Scientist: A phenylalanine on one of the target's helices stands out at this site. The target is a nucleotidyltransferase domain-containing protein from Thermodesulfobacteriaceae: MVEEKTKTYFYYRIWEALPGLVERLKDLYKDTLLAVFVFGSTARGDVSQSSDVDLLIILEHSPLRKRQRVYEFYEKLGFDLGEHFLSPIILTKEEIMKSLPFYAGILSEGKVLYEKDKFAKTLLNGIERLKEQGKIVEKELRGVRYFLVREEEEVEQKEAC

The starting design is an 81-residue minibinder: QLDERLRRVFNRLRFLTDDDEYPKVSIFAKAAKRLIRKAIEEGEVKSLGELREVVEEIIRPYFPREFADEFVELFYRILRQ

A model of the two together, with the target as the first chain:
């Protein structure tokens, strides 16, 4: 079985294709594009044949609802990068800053593919401050690391709605 | 196979979620899928009770308990097949 060797193959195939994808994103979003992160298995290096390519894309602003941004992404760029499904999360600056603790895990795990005016560094510095303040806590369950947000009241606020 | 079953569960979660919560559900789905797959592949989950505890810990920050119970039931149905 060559499955372990094919994991290395898929990883390098994806990473070889990412610069071209970034150029297409810059063409699509122009000056509104603030940052692009890859996260998930592509960032961790444990890519398999069935892995998605997980992207976090930050825009200065957008007139579209979040799902519509994903539909526009697929319409302009297609569903796949090579043989791997593209799975974008597309947020505005305001949206990610409002919920920064929630995104700490994928930002900390992720790799920066593009940033404008050091915006990705700004986000990562914000995450470090949240860790130092105890507002987010890194945990591990069964060998998988994740972050918990100390604001459990947000779950209760959703229940009150 | 297992990956496809999990994908269907999480696609349903994303479909049912309000637009404002959509990105959070996507992140939850990725984390939960990875945790469930790893636990099963490594044999660290030997009963549905253990799997339920893992799933409940992951979804508790994002959803009211009523929705958490529904999602856990869906996971158990799919994983038992």
């Amino acid at each position: 079985m060559v499955e372990e060797k094919t994991k290395t193959y898929f990883y390098y195939r994806i990473w070889e294709a990412l610069p071209g994808l970034v150029e297409r994103l810059k063409d699509l979003y122009k000056d509104t594009l603030l940052a692009v992160f890859v996260f998930g298995s592509t960032a961790r290096g444990d890519v398999s044949q069935s892995s998605d390519v997980d992207l976090l894309i930050i825009l200065e602003h957008s007139p579209l609802r979040k799902r519509q941004r994903v539909y526009e992404f697929y319409e302009k760029l297609g569903f796949d990068l090579g043989e791997h499904f593209l799975s974008p999360i597309i947020l505005t600056k305001e949206e990610i800053m409002k919920s920064l603790p929630f995104y700490a895990g994928i930002l900390s795990e992720g790799k920066v593919l593009y940033e404008k005016d050091k915006f990705a560094k700004t986000l990562l510095n914000g995450i470090e401050r949240l860790k130092e303040q105890g507002k987010i806590v890194e945990k591990e369950l069964r060998g998988v690391r994740y972050f918990l947000v100390r604001e459990e009241e947000e779950v209760e606020q959703k229940e009150a709605c | 196979q297992l990956d496809e079953r999990l994908r269907r569960v999480f696609n349903r979660l994303r479909f049912l979620t309000d637009d404002d919560e959509y990105p959070k559900v996507s992140i939850f789905a990725k984390a939960a899928k990875r945790l469930i797959r790893k636990a099963i592949e490594e044999g660290e989950v030997k009963s549905l009770g253990e799997l339920r505890e893992v799933v409940e810990e992951i979804i508790r920050p994002y959803f009211p308990r009523e929705f958490a119970d529904e999602f856990v039931e869906l996971f158990y149905r799919i994983l038992r097949q």

Colleague: Every verdict on binding here rests on computation, as do the structures, and nothing is measured. Each step edits the baseline, the best binder so far.

Scientist: In binder helix 2, Pro23 rests against target Lys66, Leu91 and Tyr103, and Lys24 against target Phe102. Does P23Y+K24D affect binding?

Colleague: It seems to: predicted binding weakens. No reliable pose emerges, so the contacts can't explain why.

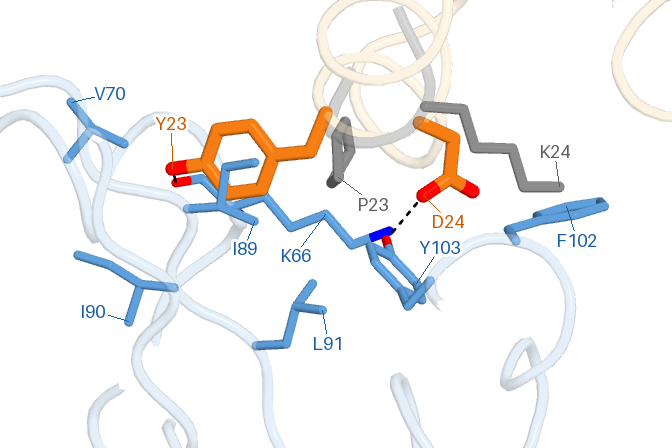
P23Y+K24D near target Lys66, Leu91, Phe102 and Tyr103, with old side chains gray, new ones orange and target residues blue. Each close-up shows one of several predicted models, with close polar atoms joined by dashes; the text goes by what most predictions agree on, which may be fewer bonds.

Scientist: Binder Arg34, in helix 2, lies against target Val144 and the like-charged Arg44, while binder Arg60, in helix 3, has no steady contact. Is the binder worse after R34M+R60F?

Colleague: Yes, it is predicted to bind worse. Its placement is uncertain, and neither edit can be singled out.

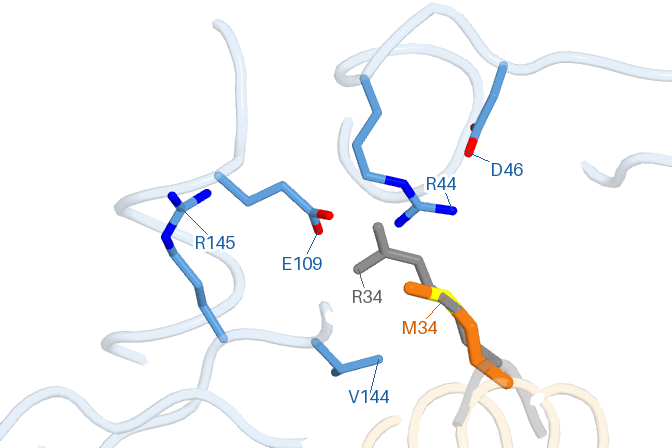
R34M near target Arg44 and Val144.

Scientist: Ala31, in binder helix 2, has no lasting target contact. Is A31F bad news?

Colleague: No, good news: predicted binding rises, and this becomes the baseline. Phe31 reaches target Val144 and Tyr146, although binder Pro23 loses target Tyr103. The ring probably covers nonpolar strand surface that alanine is too short to reach.

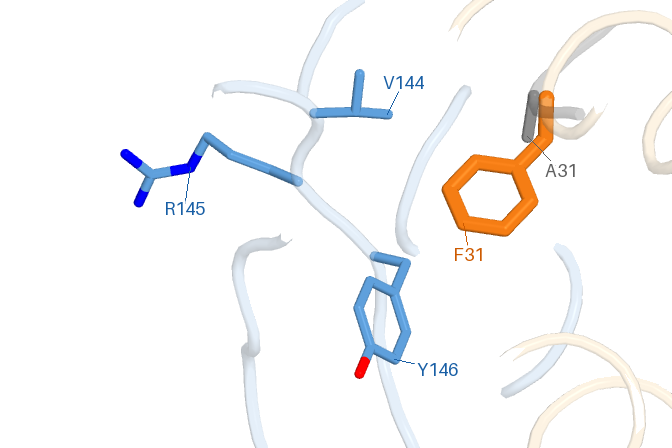
A31F beside target Val144, Arg145 and Tyr146.

Scientist: Binder Lys24 now hydrogen-bonds to target Ser99 besides touching Phe102. With K24P, is binding stronger or weaker?

Colleague: Far weaker, by prediction, with no dependable pose. Proline cannot supply that hydrogen bond and may distort helix 2, particularly beside Pro23.

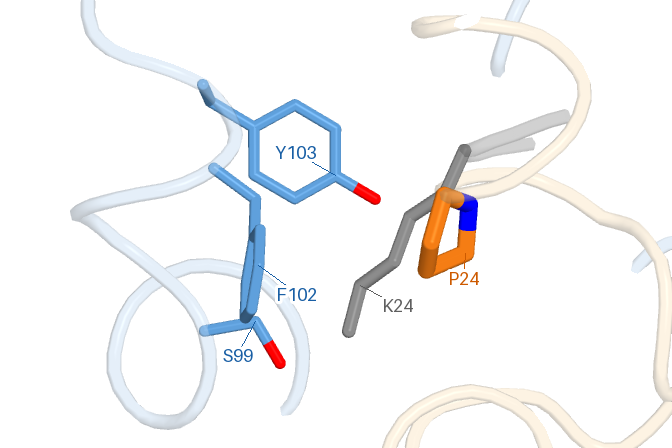
K24P near target Ser99, Phe102 and Tyr103.

Scientist: K24N+R34E replaces that same lysine and the binder arginine beside target Arg44 and Val144. Tell me whether it affects binding.

Colleague: It seems to: computed binding weakens greatly. The binder has no trustworthy placement, and this step cannot apportion the loss between the edits.

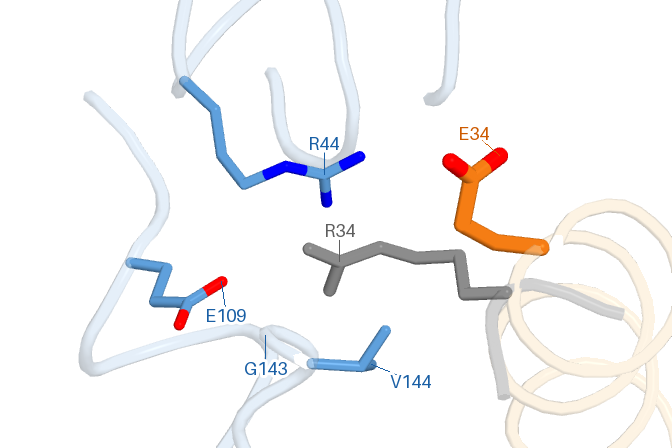
R34E near target Arg44, Glu109 and Val144.

Scientist: Binder Pro23 touches target Lys66 and Leu91, and Ile58, in binder helix 3, touches target Tyr146. Is P23T+I58L worse than the baseline?

Colleague: Yes, it is expected to bind worse. Leu58 keeps its partner, but Thr23 trades both of proline's for target Ile89. Proline's compact ring may fit better, though either edit could be responsible.

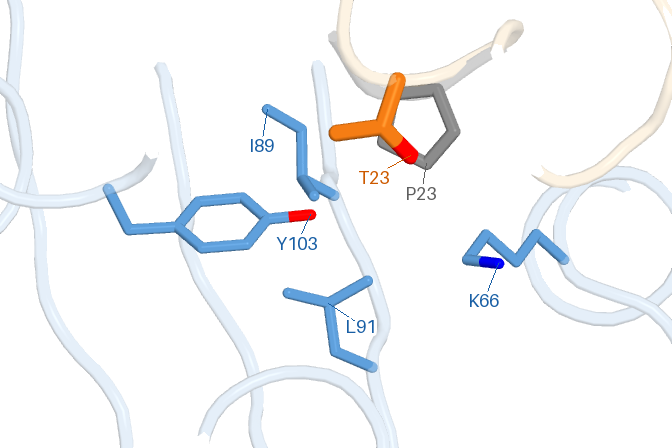
P23T among target Lys66, Ile89 and Leu91.

Scientist: Asp20, in binder helix 2, forms a salt bridge with target Lys66. Glu50, in helix 3, grazes target Leu141. Is D20Y+E50D bad news?

Colleague: Yes, predicted binding suffers. Tyr20 only brushes the lysine, and Asp50 has no steady partner. The binder shifts, its Glu57 pairing with target Arg142 and its Tyr62 leaving target Phe102. Losing the charge pair at position 20 plausibly contributes.

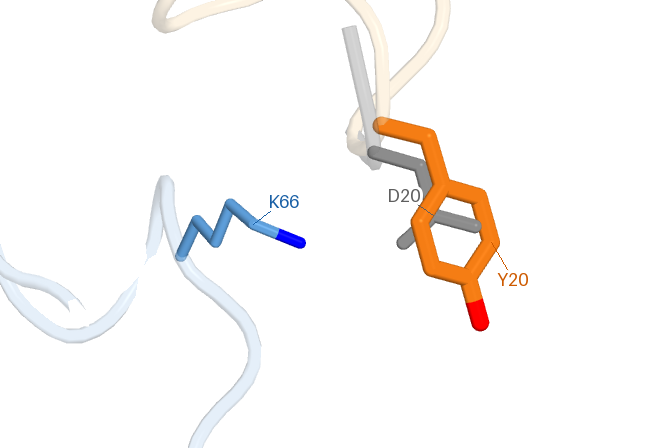
D20Y beside target Lys66.

Scientist: In binder helix 2, Ile27 nestles against target Ile89, Phe102, Tyr103 and Ile106, and Leu35 against target Leu141 and Val144. Pick the word for I27F+L35V: stronger or weaker?

Colleague: Stronger, in the prediction, so both edits join the baseline. Phe27 touches just target Phe102 and Ile106, Val35 keeps leucine's partners, and binder Phe63 gains target Phe102. An aromatic face may suit this hydrophobic patch, but the edits aren't separated.

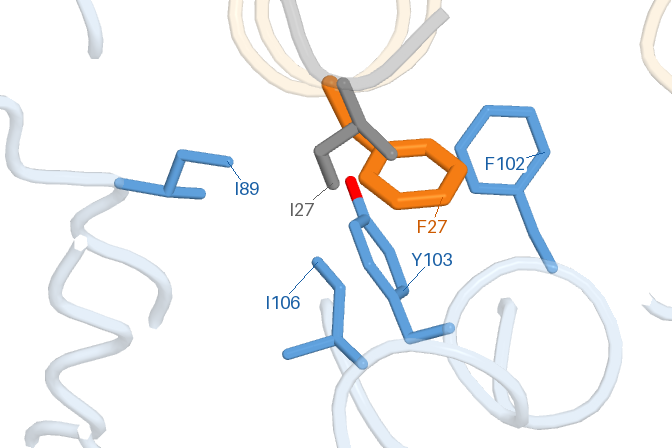
I27F among target Ile89, Phe102, Tyr103 and Ile106.

Scientist: F27Y+K30T changes that ring and binder Lys30, a turn along, which touches target Phe39, salt-bridges to Asp54 and hydrogen-bonds to Ser87. Does it affect binding?

Colleague: It seems to: modelled binding falls sharply. Tyr27 keeps the ring's partners, but Thr30 merely skims target Phe39 and Asp54, without either polar link. Elsewhere some packing is gained, while binder Lys24 and Phe63 lose their links to target Ser99 and Phe102, respectively. Short, neutral threonine is the likelier culprit, though tyrosine's hydroxyl may also cost something.

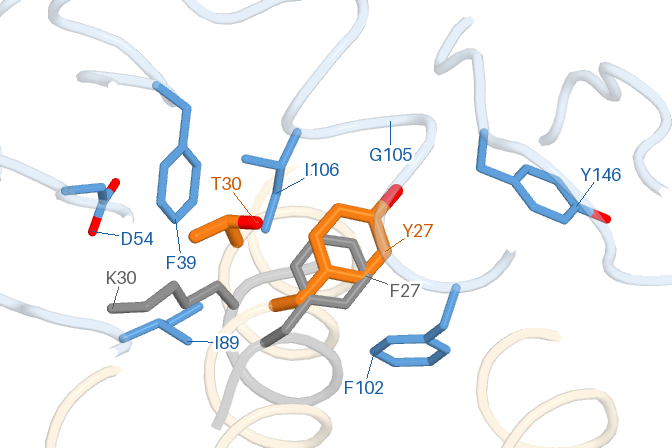
F27Y+K30T near target Phe39, Asp54, Phe102 and Ile106.

Scientist: Binder Arg34 still adjoins target Arg44 and Val144, and Glu44, in a binder loop, salt-bridges to target Arg142. Is the binder worse after R34N+E44A?

Colleague: Yes, it is predicted to bind worse. Asn34 keeps only target Val144, and Ala44 hardly reaches target Arg142. Binder Lys38, Pro61 and Phe63 also lose contacts. The lost bridge and packing may outweigh any relief from charge repulsion.

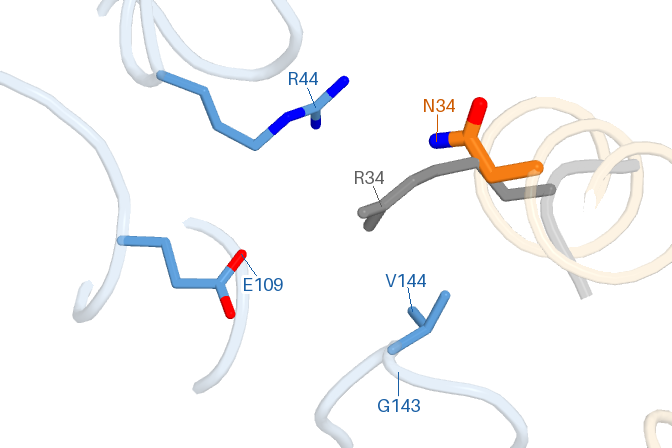
R34N near target Arg44 and Val144.

Scientist: Binder Asp20 pairs with target Lys66, and binder Phe27 leans on target Phe102 and Ile106. Frankly, is D20E+F27W bad news?

Colleague: No, computed binding rises, and both edits enter the baseline. Glu20 keeps the salt bridge and Trp27 the same two partners. A broader ring or longer acid might fit better, but the unchanged contacts don't settle it.

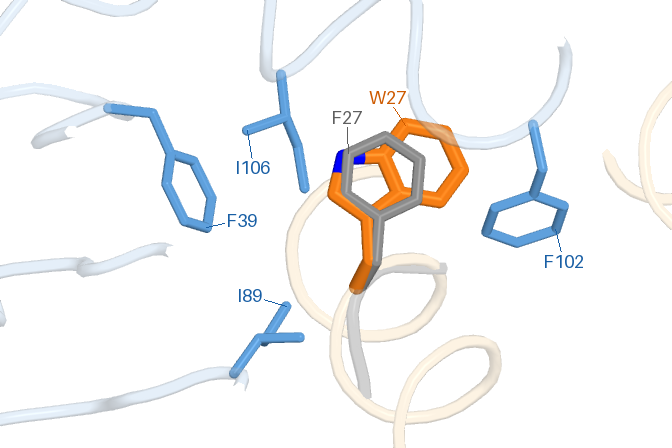
F27W beside target Phe102 and Ile106.

Scientist: P23S+W27A removes that tryptophan and the binder proline touching target Lys66 and Leu91. Stronger or weaker?

Colleague: Weaker, as modelled. Ser23 makes only glancing contacts, and Ala27 meets target Tyr103 instead of Phe102 and Ile106. Both replacements probably bury less nonpolar surface.

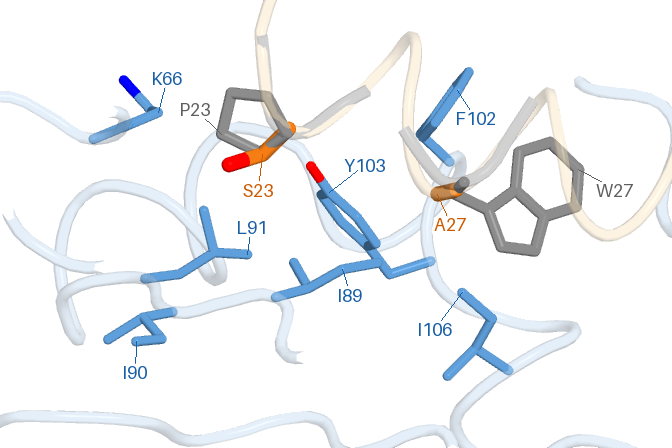
P23S+W27A near target Lys66, Leu91, Phe102, Tyr103 and Ile106.

Scientist: In binder helix 2, Tyr22 lies along target Arg67, and Trp27 covers target Phe102 and Ile106. Tell me whether Y22F+W27A affects binding.

Colleague: It seems to: predicted binding weakens. Phe22 keeps its partner, while Ala27 scarcely reaches the patch. Despite gains elsewhere, binder Tyr62 loses a hydrogen bond to the backbone of target Phe147, and binder Phe63 leaves target Phe102. The missing large ring is the likely cause, though it isn't isolated.

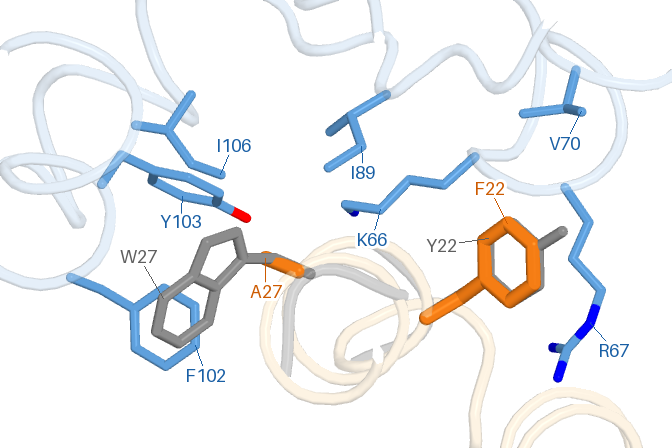
Y22F+W27A near target Arg67, Phe102 and Ile106.

Scientist: In binder helix 1, Arg14 hydrogen-bonds through its backbone to target Arg67, and Leu16 has no consistent contact. Is R14K+L16E worse than the baseline?

Colleague: Yes, far worse by prediction. Lys14 keeps the bond and Glu16 grazes target Arg67, yet binder Ala39, Pro61 and Tyr62 lose links to target Arg142, Leu148 and Phe147. Local contacts don't explain this; perhaps a charge replacing leucine unsettles the binder's fold.

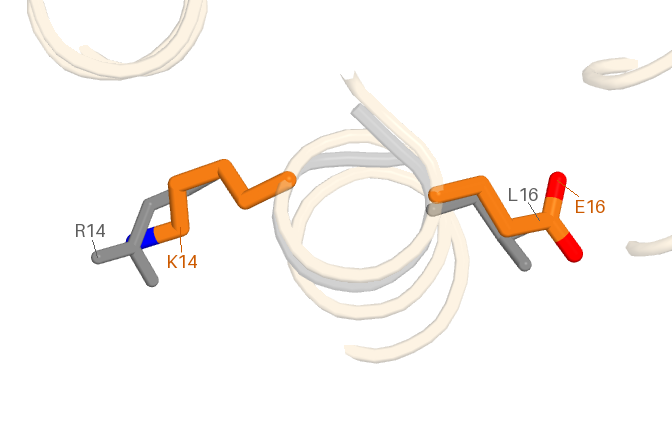
R14K+L16E, with no target residue near enough to draw.

Scientist: What about R34E alone, replacing the binder arginine against target Arg44 and Val144? Is that bad news?

Colleague: Yes, predicted binding suffers badly. Glu34 keeps both partners and salt-bridges to target Arg44, but also approaches the negative target Asp46. New contacts form with target Leu141 and Arg142, while binder Ala39, Pro61 and Tyr62 lose those same links. Repulsion and rearrangement may outweigh the new bridge, so a charge swap needs judging against all its neighbours.

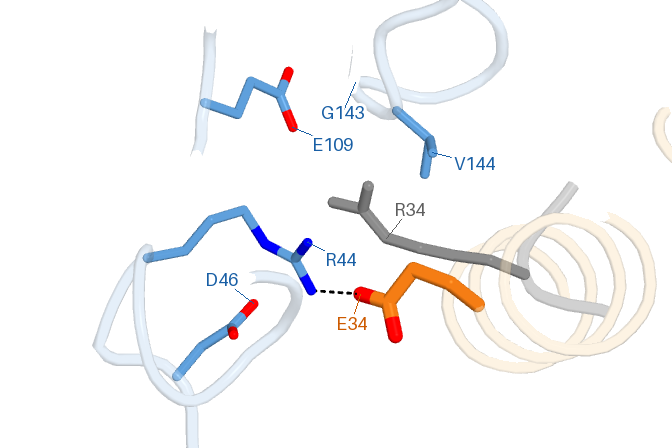
R34E among target Arg44, Asp46 and Val144.

Scientist: Which design is best overall?

Colleague: The one carrying D20E+I27W+A31F+L35V. It has a confidently modelled interface and is predicted to bind far better than the start: QLDERLRRVFNRLRFLTDDEEYPKVSWFAKFAKRVIRKAIEEGEVKSLGELREVVEEIIRPYFPREFADEFVELFYRILRQ

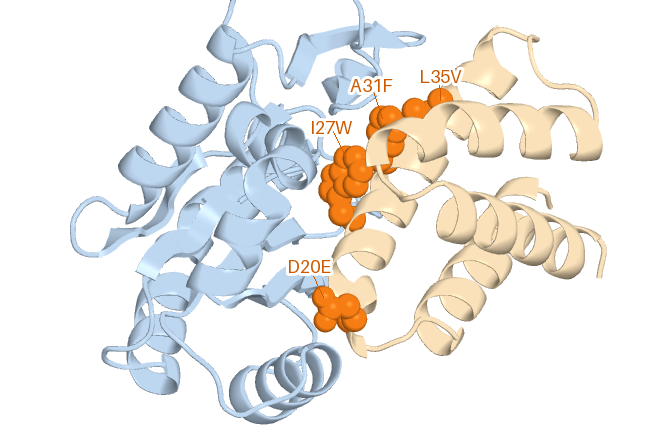
The final complex, with the target pale blue, the binder pale orange and side chains that differ from the start as orange spheres.

Scientist: So what does this target want from a binder?

Colleague: The predictions favor an interface carried by binder helix 2, with phenylalanine at 31 against target Val144 and Tyr146, the one gain traced to a single edit. They also favor a large aromatic at 27 against target Phe102 and Ile106, proline at 23, and a nonpolar residue such as valine at 35.

Around that core, they favor an acid at 20 for target Lys66, lysine at 24 for target Ser99 and Phe102, lysine at 30 for target Asp54, glutamate at 44 for target Arg142, and arginine at 34 despite its positive neighbour. They argue most clearly against proline at 24 and glutamate at 34. Alanine at 27, threonine at 30 and an acid at 16 also look worth avoiding, though that evidence comes only from paired edits.